The binder covered a mostly loop-built surface of a DUF3039 domain-containing protein, bordered by strand residues and a stretch of helix. It was an antibody Fv, numbered here sequentially along each chain. All structures and binding effects described below came from computation, not measurement.

Target: MDIDVVDGERQDVFWIVGMGLTQRHATTMRPGAVYAGQVVPALCGAQLKVPQPTPIGRDPRSKSITERCPDCAARIAEADYAETTWDF

Starting design: VH: QVQLVQSGAEVKKPGASVKVSCKASGYTFTDYYIHWVRQAPGQGLEWVGWIDPEDGVTFYAQKFRGRVTMTRDTSISTAYMELSRLRSDDTAVYYCARDLFEDPIDNHAFDPWGRGTLVTVSS VL: QAVLTQPPSVSGAPGQRVTISCTGSSSNINDDNYVHWYQQLPGTAPKLLIYEDNERPSGVPDRFSGSKSGTSASLAITGLQAEDEADYYCQSPDRSLDGRVFGGGTQLTVL

Predicted complex (target, then binder):
Amino acid sequence: MDIDVVDGERQDVFWIVGMGLTQRHATTMRPGAVYAGQVVPALCGAQLKVPQPTPIGRDPRSKSITERCPDCAARIAEADYAETTWDF
Amino acid sequence: QVQLVQSGAEVKKPGASVKVSCKASGYTFTDYYIHWVRQAPGQGLEWVGWIDPEDGVTFYAQKFRGRVTMTRDTSISTAYMELSRLRSDDTAVYYCARDLFEDPIDNHAFDPWGRGTLVTVSS
Amino acid sequence: QAVLTQPPSVSGAPGQRVTISCTGSSSNINDDNYVHWYQQLPGTAPKLLIYEDNERPSGVPDRFSGSKSGTSASLAITGLQAEDEADYYCQSPDRSLDGRVFGGGTQLTVL
């Protein structure tokens, strides 16, 4: 399948579980470049509050939450994104 | 002691909107999410969504997206739920409830609950 | 139809033990999440009865207990009393529906 890539680079999206949420949502904001408590937009329009990082030596709280928002997935399918899963 | 006091009963026609209020006292309003849960007559409980009063971030159950808006006024410790384009099957008691947990991810229990606001939608 | 399945009614005599089941799927009840239970007395708002599968809030007597195994949760009431006559609801996340779900409710009658 040929995929047209604007400006020669694919845009990144990150699948995260924001505070209070039950599924992963996709955001174009890199989690390492934002602070805990910052609100970032999901592709579906949901507002994602970035959680505090997991303390060293513990499993991230989001690890077991693997289901993905279908609306975010539909938006990703409309364009050529590089997808990453990010845990907190 | 922790208390949630809701606005009084409403009677609306189909197509109208309703806005229910929930005034919190006895705790720091911005520390805990407020959830909204409804119950149609003789039926079970149905979760509508939550608001984080600290910053106004909301999340709604899929069924209500596009019709529900949750807001708050931190100066009077009050949360609001507005439901638009009302239908007869929106007739229910609408409860607000405080999240038990301060920093939830995927874990929400509701304590305490308001007494409920009956919204009746009829022509 | 409720996402979590509860029996519509259960009954017991005073002093007996009753159980109320709450059956779901791995999308809503599993080892990595929590089930909560609410009691709703006639004409009143729900009240938190059990949280995090088996924890009791202050003021809930120890004759109420909760458990979870696989995709099912259970509320047990021992020493059944007339004031226990109420509707009971389980609640969990649902990762497919992206939110919170309740059971359909169980009406407990004390005979």
């Amino acid at each position: 399948m040929d995929i047209d890539v604007v400006d020669g680079e694919r845009q990144d999206v990150f699948w995260i579980v924001g505070m209070g949420l039950t599924q992963r949502h996709a955001t174009t904001m890199r989690p390492g470049a934002v602070y805990a408590g910052q609100v970032v937009p999901a592709l579906c329009g949901a507002q994602l509050k970035v959680p505090q990082p997991t303390p060293i030596g513990r499993d991230p709280r989001s690890k077991s939450i693997t289901e993905r928002c279908p609306d975010c997935a539909a938006r990703i399918a409309e364009a050529d994104y590089a997808e990453t899963t990010w845990d907190f | 002691q922790v208390q949630l006091v809701q606005s009084g009963a409403e009677v609306k026609k189909p197509g109208a909107s309703v806005k229910v209020s929930c005034k919190a006292s006895g705790y720091t309003f911005t520390d805990y999410y407020i959830h909204w849960v409804r119950q149609a007559p003789g039926q079970g409980l149905e979760w509508v969504g939550w608001i984080d009063p600290e910053d106004g971030v909301t999340f709604y159950a899929q069924k209500f997206r596009g019709r529900v808006t949750m807001t708050r006024d931190t100066s009077i410790s009050t949360a609001y739920m507005e439901l638009s384009r009302l239908r007869s099957d929106d007739t229910a008691v609408y409860y607000c409830a405080r999240d038990l947990f301060e920093d939830p991810i995927d874990n929400h229990a509701f304590d305490p609950w308001g007494r409920g606001t009956l919204v009746t939608v009829s022509s | 139809q409720a996402v979590l399945t509860q029996p519509p009614s259960v009954s017991g005599a005073p002093g007996q033990r009753v159980t109320i089941s709450c059956t779901g799927s791995s999308s809503n009840i599993n080892d990595d999440n929590y089930v909560h239970w609410y009691q709703q007395l006639p004409g009143t708002a729900p009240k938190l009865l059990i949280y995090e599968d088996n924890e009791r809030p202050s003021g809930v007597p120890d004759r109420f207990s909760g458990s979870k195994s696989g995709t099912s949760a259970s509320l047990a009431i021992t020493g059944l009393q007339a004031e226990d006559e109420a509707d009971y609801y389980c609640q969990s996340p649902d990762r497919s529906l992206d939110g919170r779900v309740f059971g359909g409710g169980t009406q407990l009658t004390v005979l």

Both chains met the target loop from M19 to Q23. VH also reached target K49 and R61, while VL extended toward target S64 and E67. Each mutant was built on the working design, initially the starting sequence, and superseded it only if predicted to be better.

## Mutant 1: VH Y33Q/V57F

VH Y33 rested on target G20, and VH V57 on target V39 and Q47. Introducing Y33Q/V57F was predicted to lower binding. No reliable pose emerged, so the lost ring at one site could not be separated from the added bulk at the other.

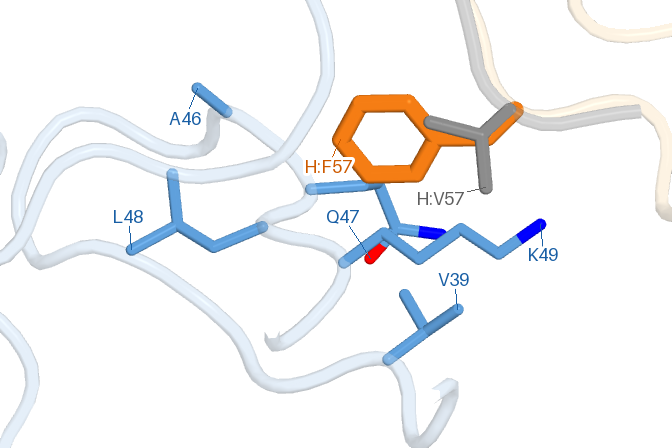
VH V57F overlaid on the earlier pose near target V39, Q47 and K49, with the old side chain gray, the new one orange and target residues blue. In every panel, a dashed line is a polar contact in that particular model; the discussion ignores those that don't recur across predictions.

## Mutant 2: VL D32L

VL D32, in CDR-L1, lay against S64 of the target helix. The model said leucine weakened the interface. Its placement was uncertain, but a hydrophobic side chain plausibly made a poor neighbour for the serine hydroxyl.

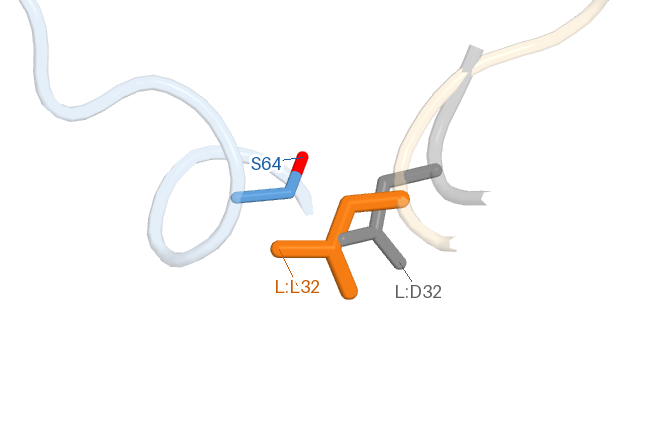
VL D32L beside target S64.

## Mutant 3: VL R95S/G99S

In CDR-L3, VL R95 touched target T22, I65 and E67 and hydrogen-bonded with target Q23 and S64, while VL G99 grazed target T22. The model suggested that R95S/G99S left affinity far lower. Without a dependable structure, neither serine could be blamed individually.

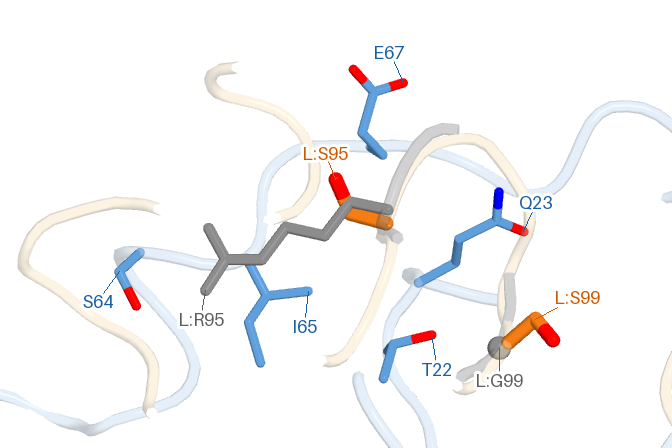
VL R95S/G99S near target T22, Q23 and E67.

## Mutant 4: VH D55N/I105P

VH D55 formed a salt bridge with target K49, and VH I105 packed against target V17, P51 and R61. With D55N/I105P, predicted binding went down. Both new residues made only glancing contact, and the VH D103 backbone lost its hydrogen bond to target R61. The missing charge, the reduced packing or both probably contributed.

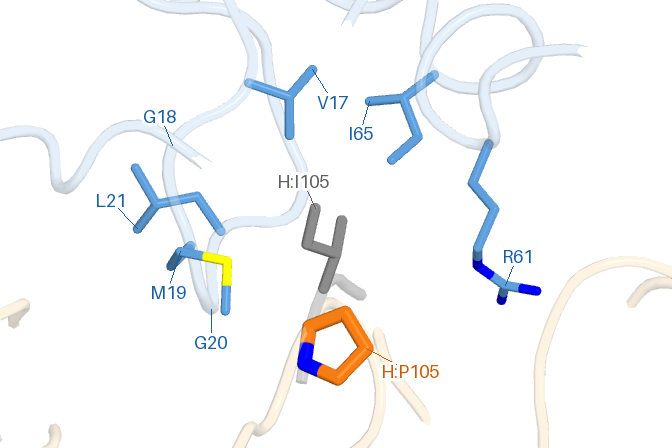
VH I105P near target V17, G20 and R61.

## Mutant 5: VH Y33D/VL R95P

These replacements removed the VH ring on target G20 and the VL arginine spanning target T22, I65 and E67. Their computed effect on binding was strongly negative. The complex could not be modelled reliably, leaving each one's share unresolved.

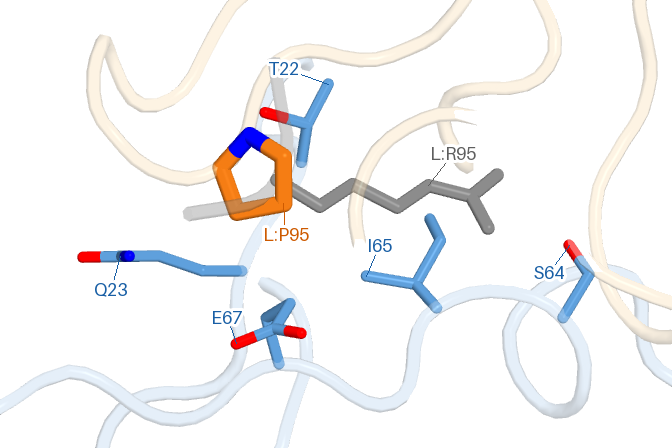
VL R95P near target T22, I65 and E67.

## Mutant 6: VL D32G/S96N

VL D32 contacted target S64, and the backbone of VL S96 hydrogen-bonded to target Q23. The predicted consequence of D32G/S96N was a large loss of binding. The new contacts were unclear, though either replacement might have altered its loop's shape.

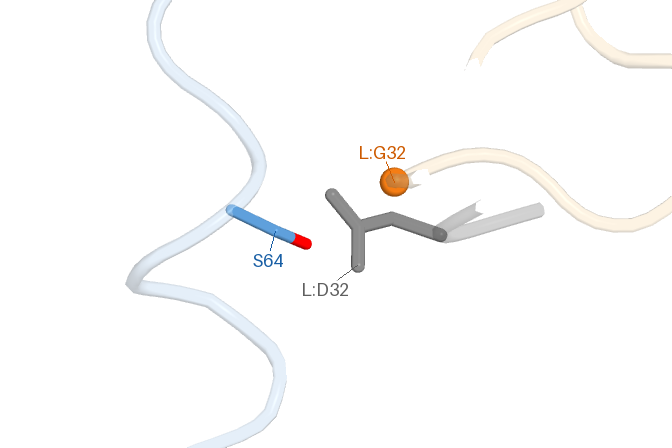
VL D32G beside target S64.

## Mutant 7: VL R95P

Proline alone now replaced VL R95, whose backbone bonded to target Q23. Introducing it was predicted to lower binding sharply, so it could have sufficed to explain mutant 5. No trustworthy pose resulted, but proline restricts backbone angles and may have distorted CDR-L3.

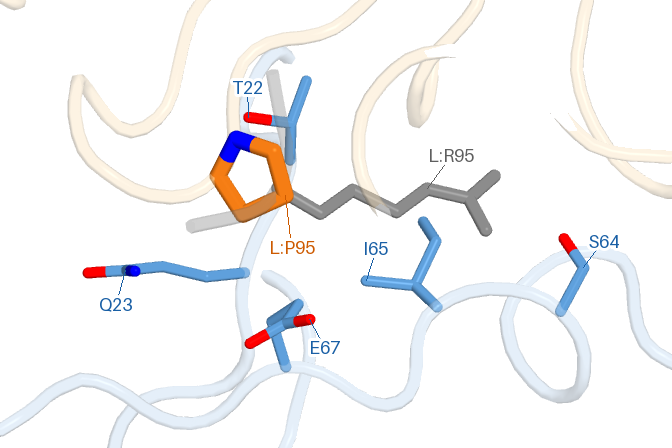
VL R95P near target T22, Q23 and S64.

## Mutant 8: VH D55W/VL R95F

Aromatic rings replaced VH D55, a partner of target K49, and VL R95, which lay across target T22, I65 and E67. The model said the pair weakened the interface. The geometry remained unsettled, although bulky rings may have suited these largely polar sites poorly.

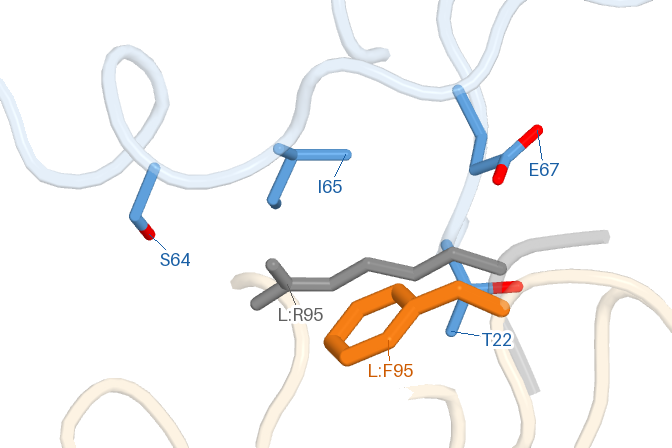
VL R95F near target T22, I65 and E67.

## Mutant 9: VL D32T

Threonine replaced VL D32 against target S64. The model suggested that affinity ended lower than before. The serine contact survived and CDR-L3 gained hydrogen bonds to target T22, but VH E54 lost its salt bridge to target K49, and VH D103 its bond to target R61. Taken with leucine, this suggested a preference for aspartate's charge or shape.

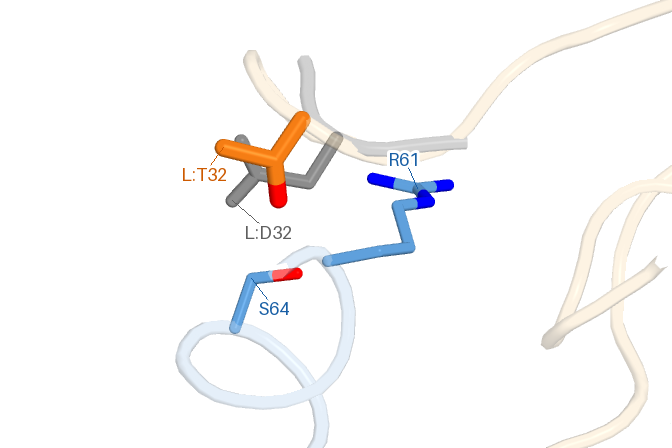
VL D32T near target R61 and S64.

## Mutant 10: VL P93S/G99Q

VL P93 and G99 each only brushed target T22. With P93S/G99Q, predicted binding stayed about level. The serine packed against that threonine and VL D98 gained a hydrogen bond to its backbone, while the glutamine remained peripheral. The extra contacts brought no evident benefit, and the starting sequence remained the working design.

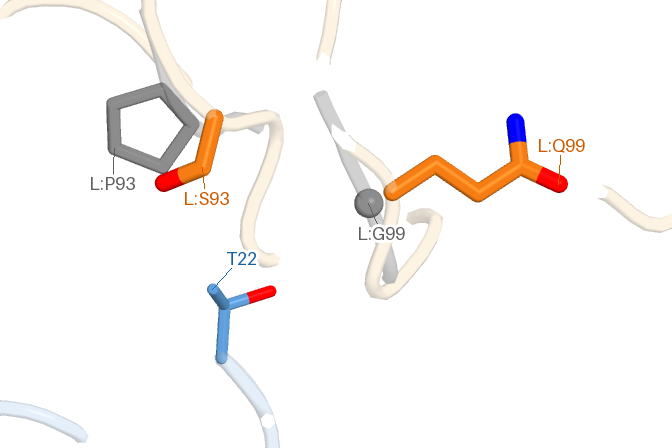
VL P93S/G99Q beside target T22.

## Mutant 11: VH V57F/VL D98S

VH V57 sat on target V39 and Q47, while VL D98 hydrogen-bonded to target H25 and the backbone of target Q23. The modelled effect of these replacements on binding was strongly negative. No convincing pose was found. Serine may have lacked aspartate's reach, or phenylalanine, also present in mutant 1, may have crowded the target strands.

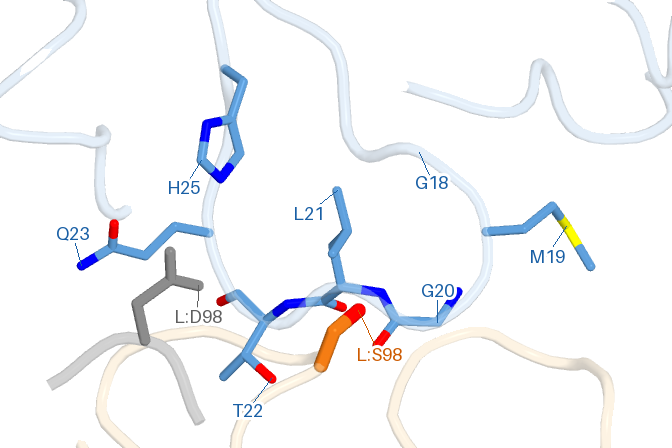
VL D98S overlaid on the earlier pose near target Q23 and H25.

## Mutant 12: VL S27H/R100W

VL S27 had no stable target contact, and VL R100 scarcely reached target T22. The predicted consequence of S27H/R100W was a gain in binding, and this mutant became the working design.

The histidine hydrogen-bonded to target E67, and the tryptophan covered target G20, L21 and T22. Among other shifts, VH D106 gained a salt bridge to target R61, while VH D103 lost its bond there. Putting underused positions to work probably helped, though neither replacement was tested alone.

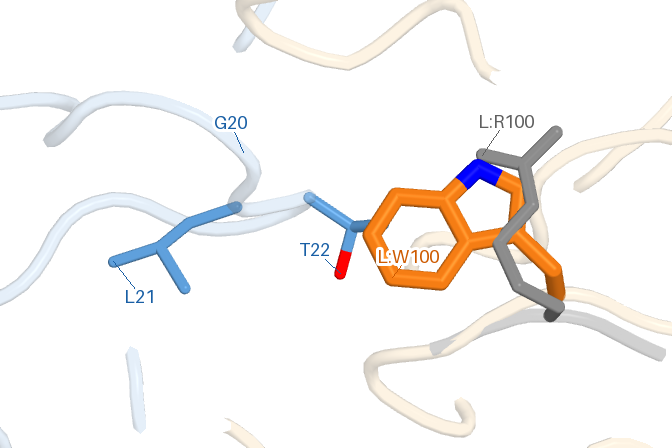
VL R100W near target G20, L21 and T22.

## Mutant 13: VH H108S/VL R95N

VH H108 touched target G20 and bonded to its backbone. VL R95 contacted target T22, Q23, I65 and E67, but lay near the similarly positive target R61. Introducing serine and asparagine was predicted to raise binding, and both were carried forward.

The serine made no lasting contact. The asparagine kept the hydrogen bonds to target T22 and Q23, and VL P93, D94 and S96 gained contacts with that same pair. Relief of charge repulsion and a closer fit of CDR-L3 were plausible reasons, but the VH replacement could also have contributed.

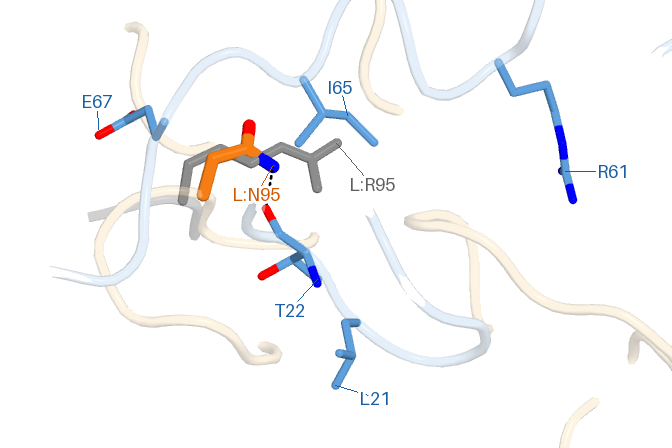
VL R95N near target T22, R61 and E67.

## Mutant 14: VH P104T/I105D

In CDR-H3, VH P104 shared a backbone hydrogen bond with target G20, and VH I105 leaned on target P51 and R61. The model said P104T/I105D weakened the interface. Both new residues merely skimmed the target. As in mutant 4, losing isoleucine's packing was a possible cause, though never isolated.

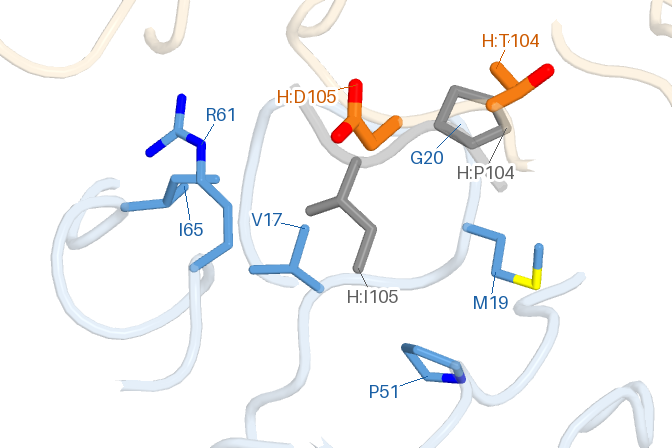
VH P104T/I105D near target G20, P51 and R61.

## Mutant 15: VH D55R/P104L

VH D55 paired with target K49, and VH P104 bonded to the backbone of target G20. The model suggested that D55R/P104L left affinity far lower. No reliable arrangement emerged. Arginine probably repelled the lysine, while leucine's contribution remained unknown.

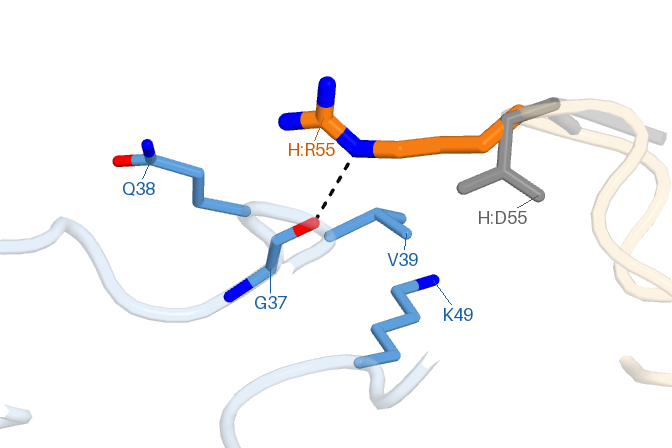
VH D55R near target V39 and K49.

## Mutant 16: VH P104V

Valine alone replaced VH P104, the backbone partner of target G20. Predicted binding went up greatly, and the replacement entered the working design. The backbone bond persisted, VH I105 gained packing on target S62, and VL D32 gained a hydrogen bond to target S64.

Releasing proline's constraint may have let CDR-H3 settle more favorably. Threonine and leucine would also have released it, but their companion replacements could have masked any benefit.

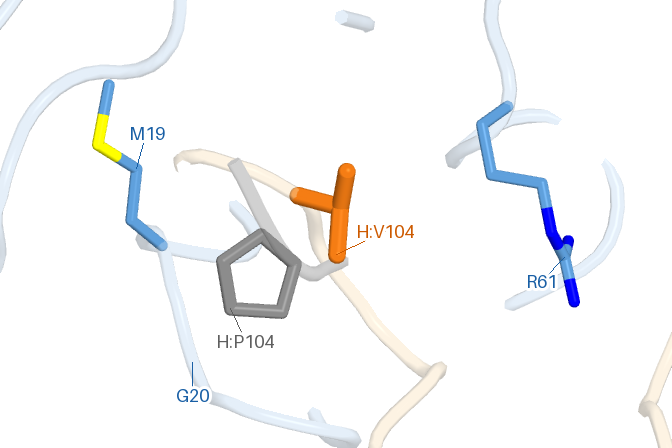
VH P104V near target M19, G20 and R61.

## Mutant 17: VH F59L

VH F59 packed against target L21. The computed effect of F59L on binding was strongly negative, and it was not kept. Leucine touched the same residue, so the contacts alone did not explain the loss. The broad aromatic ring may have fitted better.

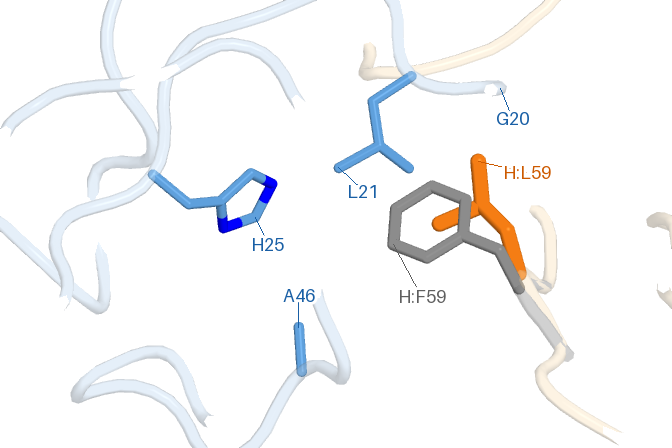
VH F59L near target L21 and H25.

## What the predictions favored

Mutant 16 was the best overall, carrying VH P104V/H108S and VL S27H/R95N/R100W. It was predicted to bind far better than the starting design, with a confidently modelled interface.

Final design: VH: QVQLVQSGAEVKKPGASVKVSCKASGYTFTDYYIHWVRQAPGQGLEWVGWIDPEDGVTFYAQKFRGRVTMTRDTSISTAYMELSRLRSDDTAVYYCARDLFEDVIDNSAFDPWGRGTLVTVSS VL: QAVLTQPPSVSGAPGQRVTISCTGSSHNINDDNYVHWYQQLPGTAPKLLIYEDNERPSGVPDRFSGSKSGTSASLAITGLQAEDEADYYCQSPDNSLDGWVFGGGTQLTVL

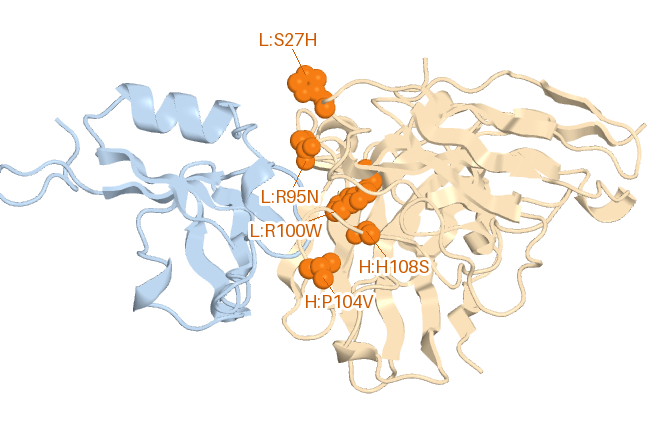
The final complex, with the target pale blue, the binder pale orange and side chains differing from the start as orange spheres.

The predictions favored a binder that gripped the target loop from G20 to Q23 with backbone hydrogen bonds and surrounded it with aromatic rings: VH Y33, W50 and F59, and VL W100. Around that core, they favored acidic VH D52 and D55 facing target K49, VH D106 facing target R61, and hydrophobic VH V57 and I105 for packing. Polar VL H27, N95 and D98 supplied hydrogen bonds to target E67, T22 and H25, respectively.

Single replacements gave the firmest guidance: valine over proline at VH 104, phenylalanine over leucine at VH 59, aspartate over leucine or threonine at VL 32, and no proline at VL 95. More tentatively, paired replacements argued against a positive charge at VH 55, extra bulk at VH 57, and giving up VH Y33, VH I105 or VL D98.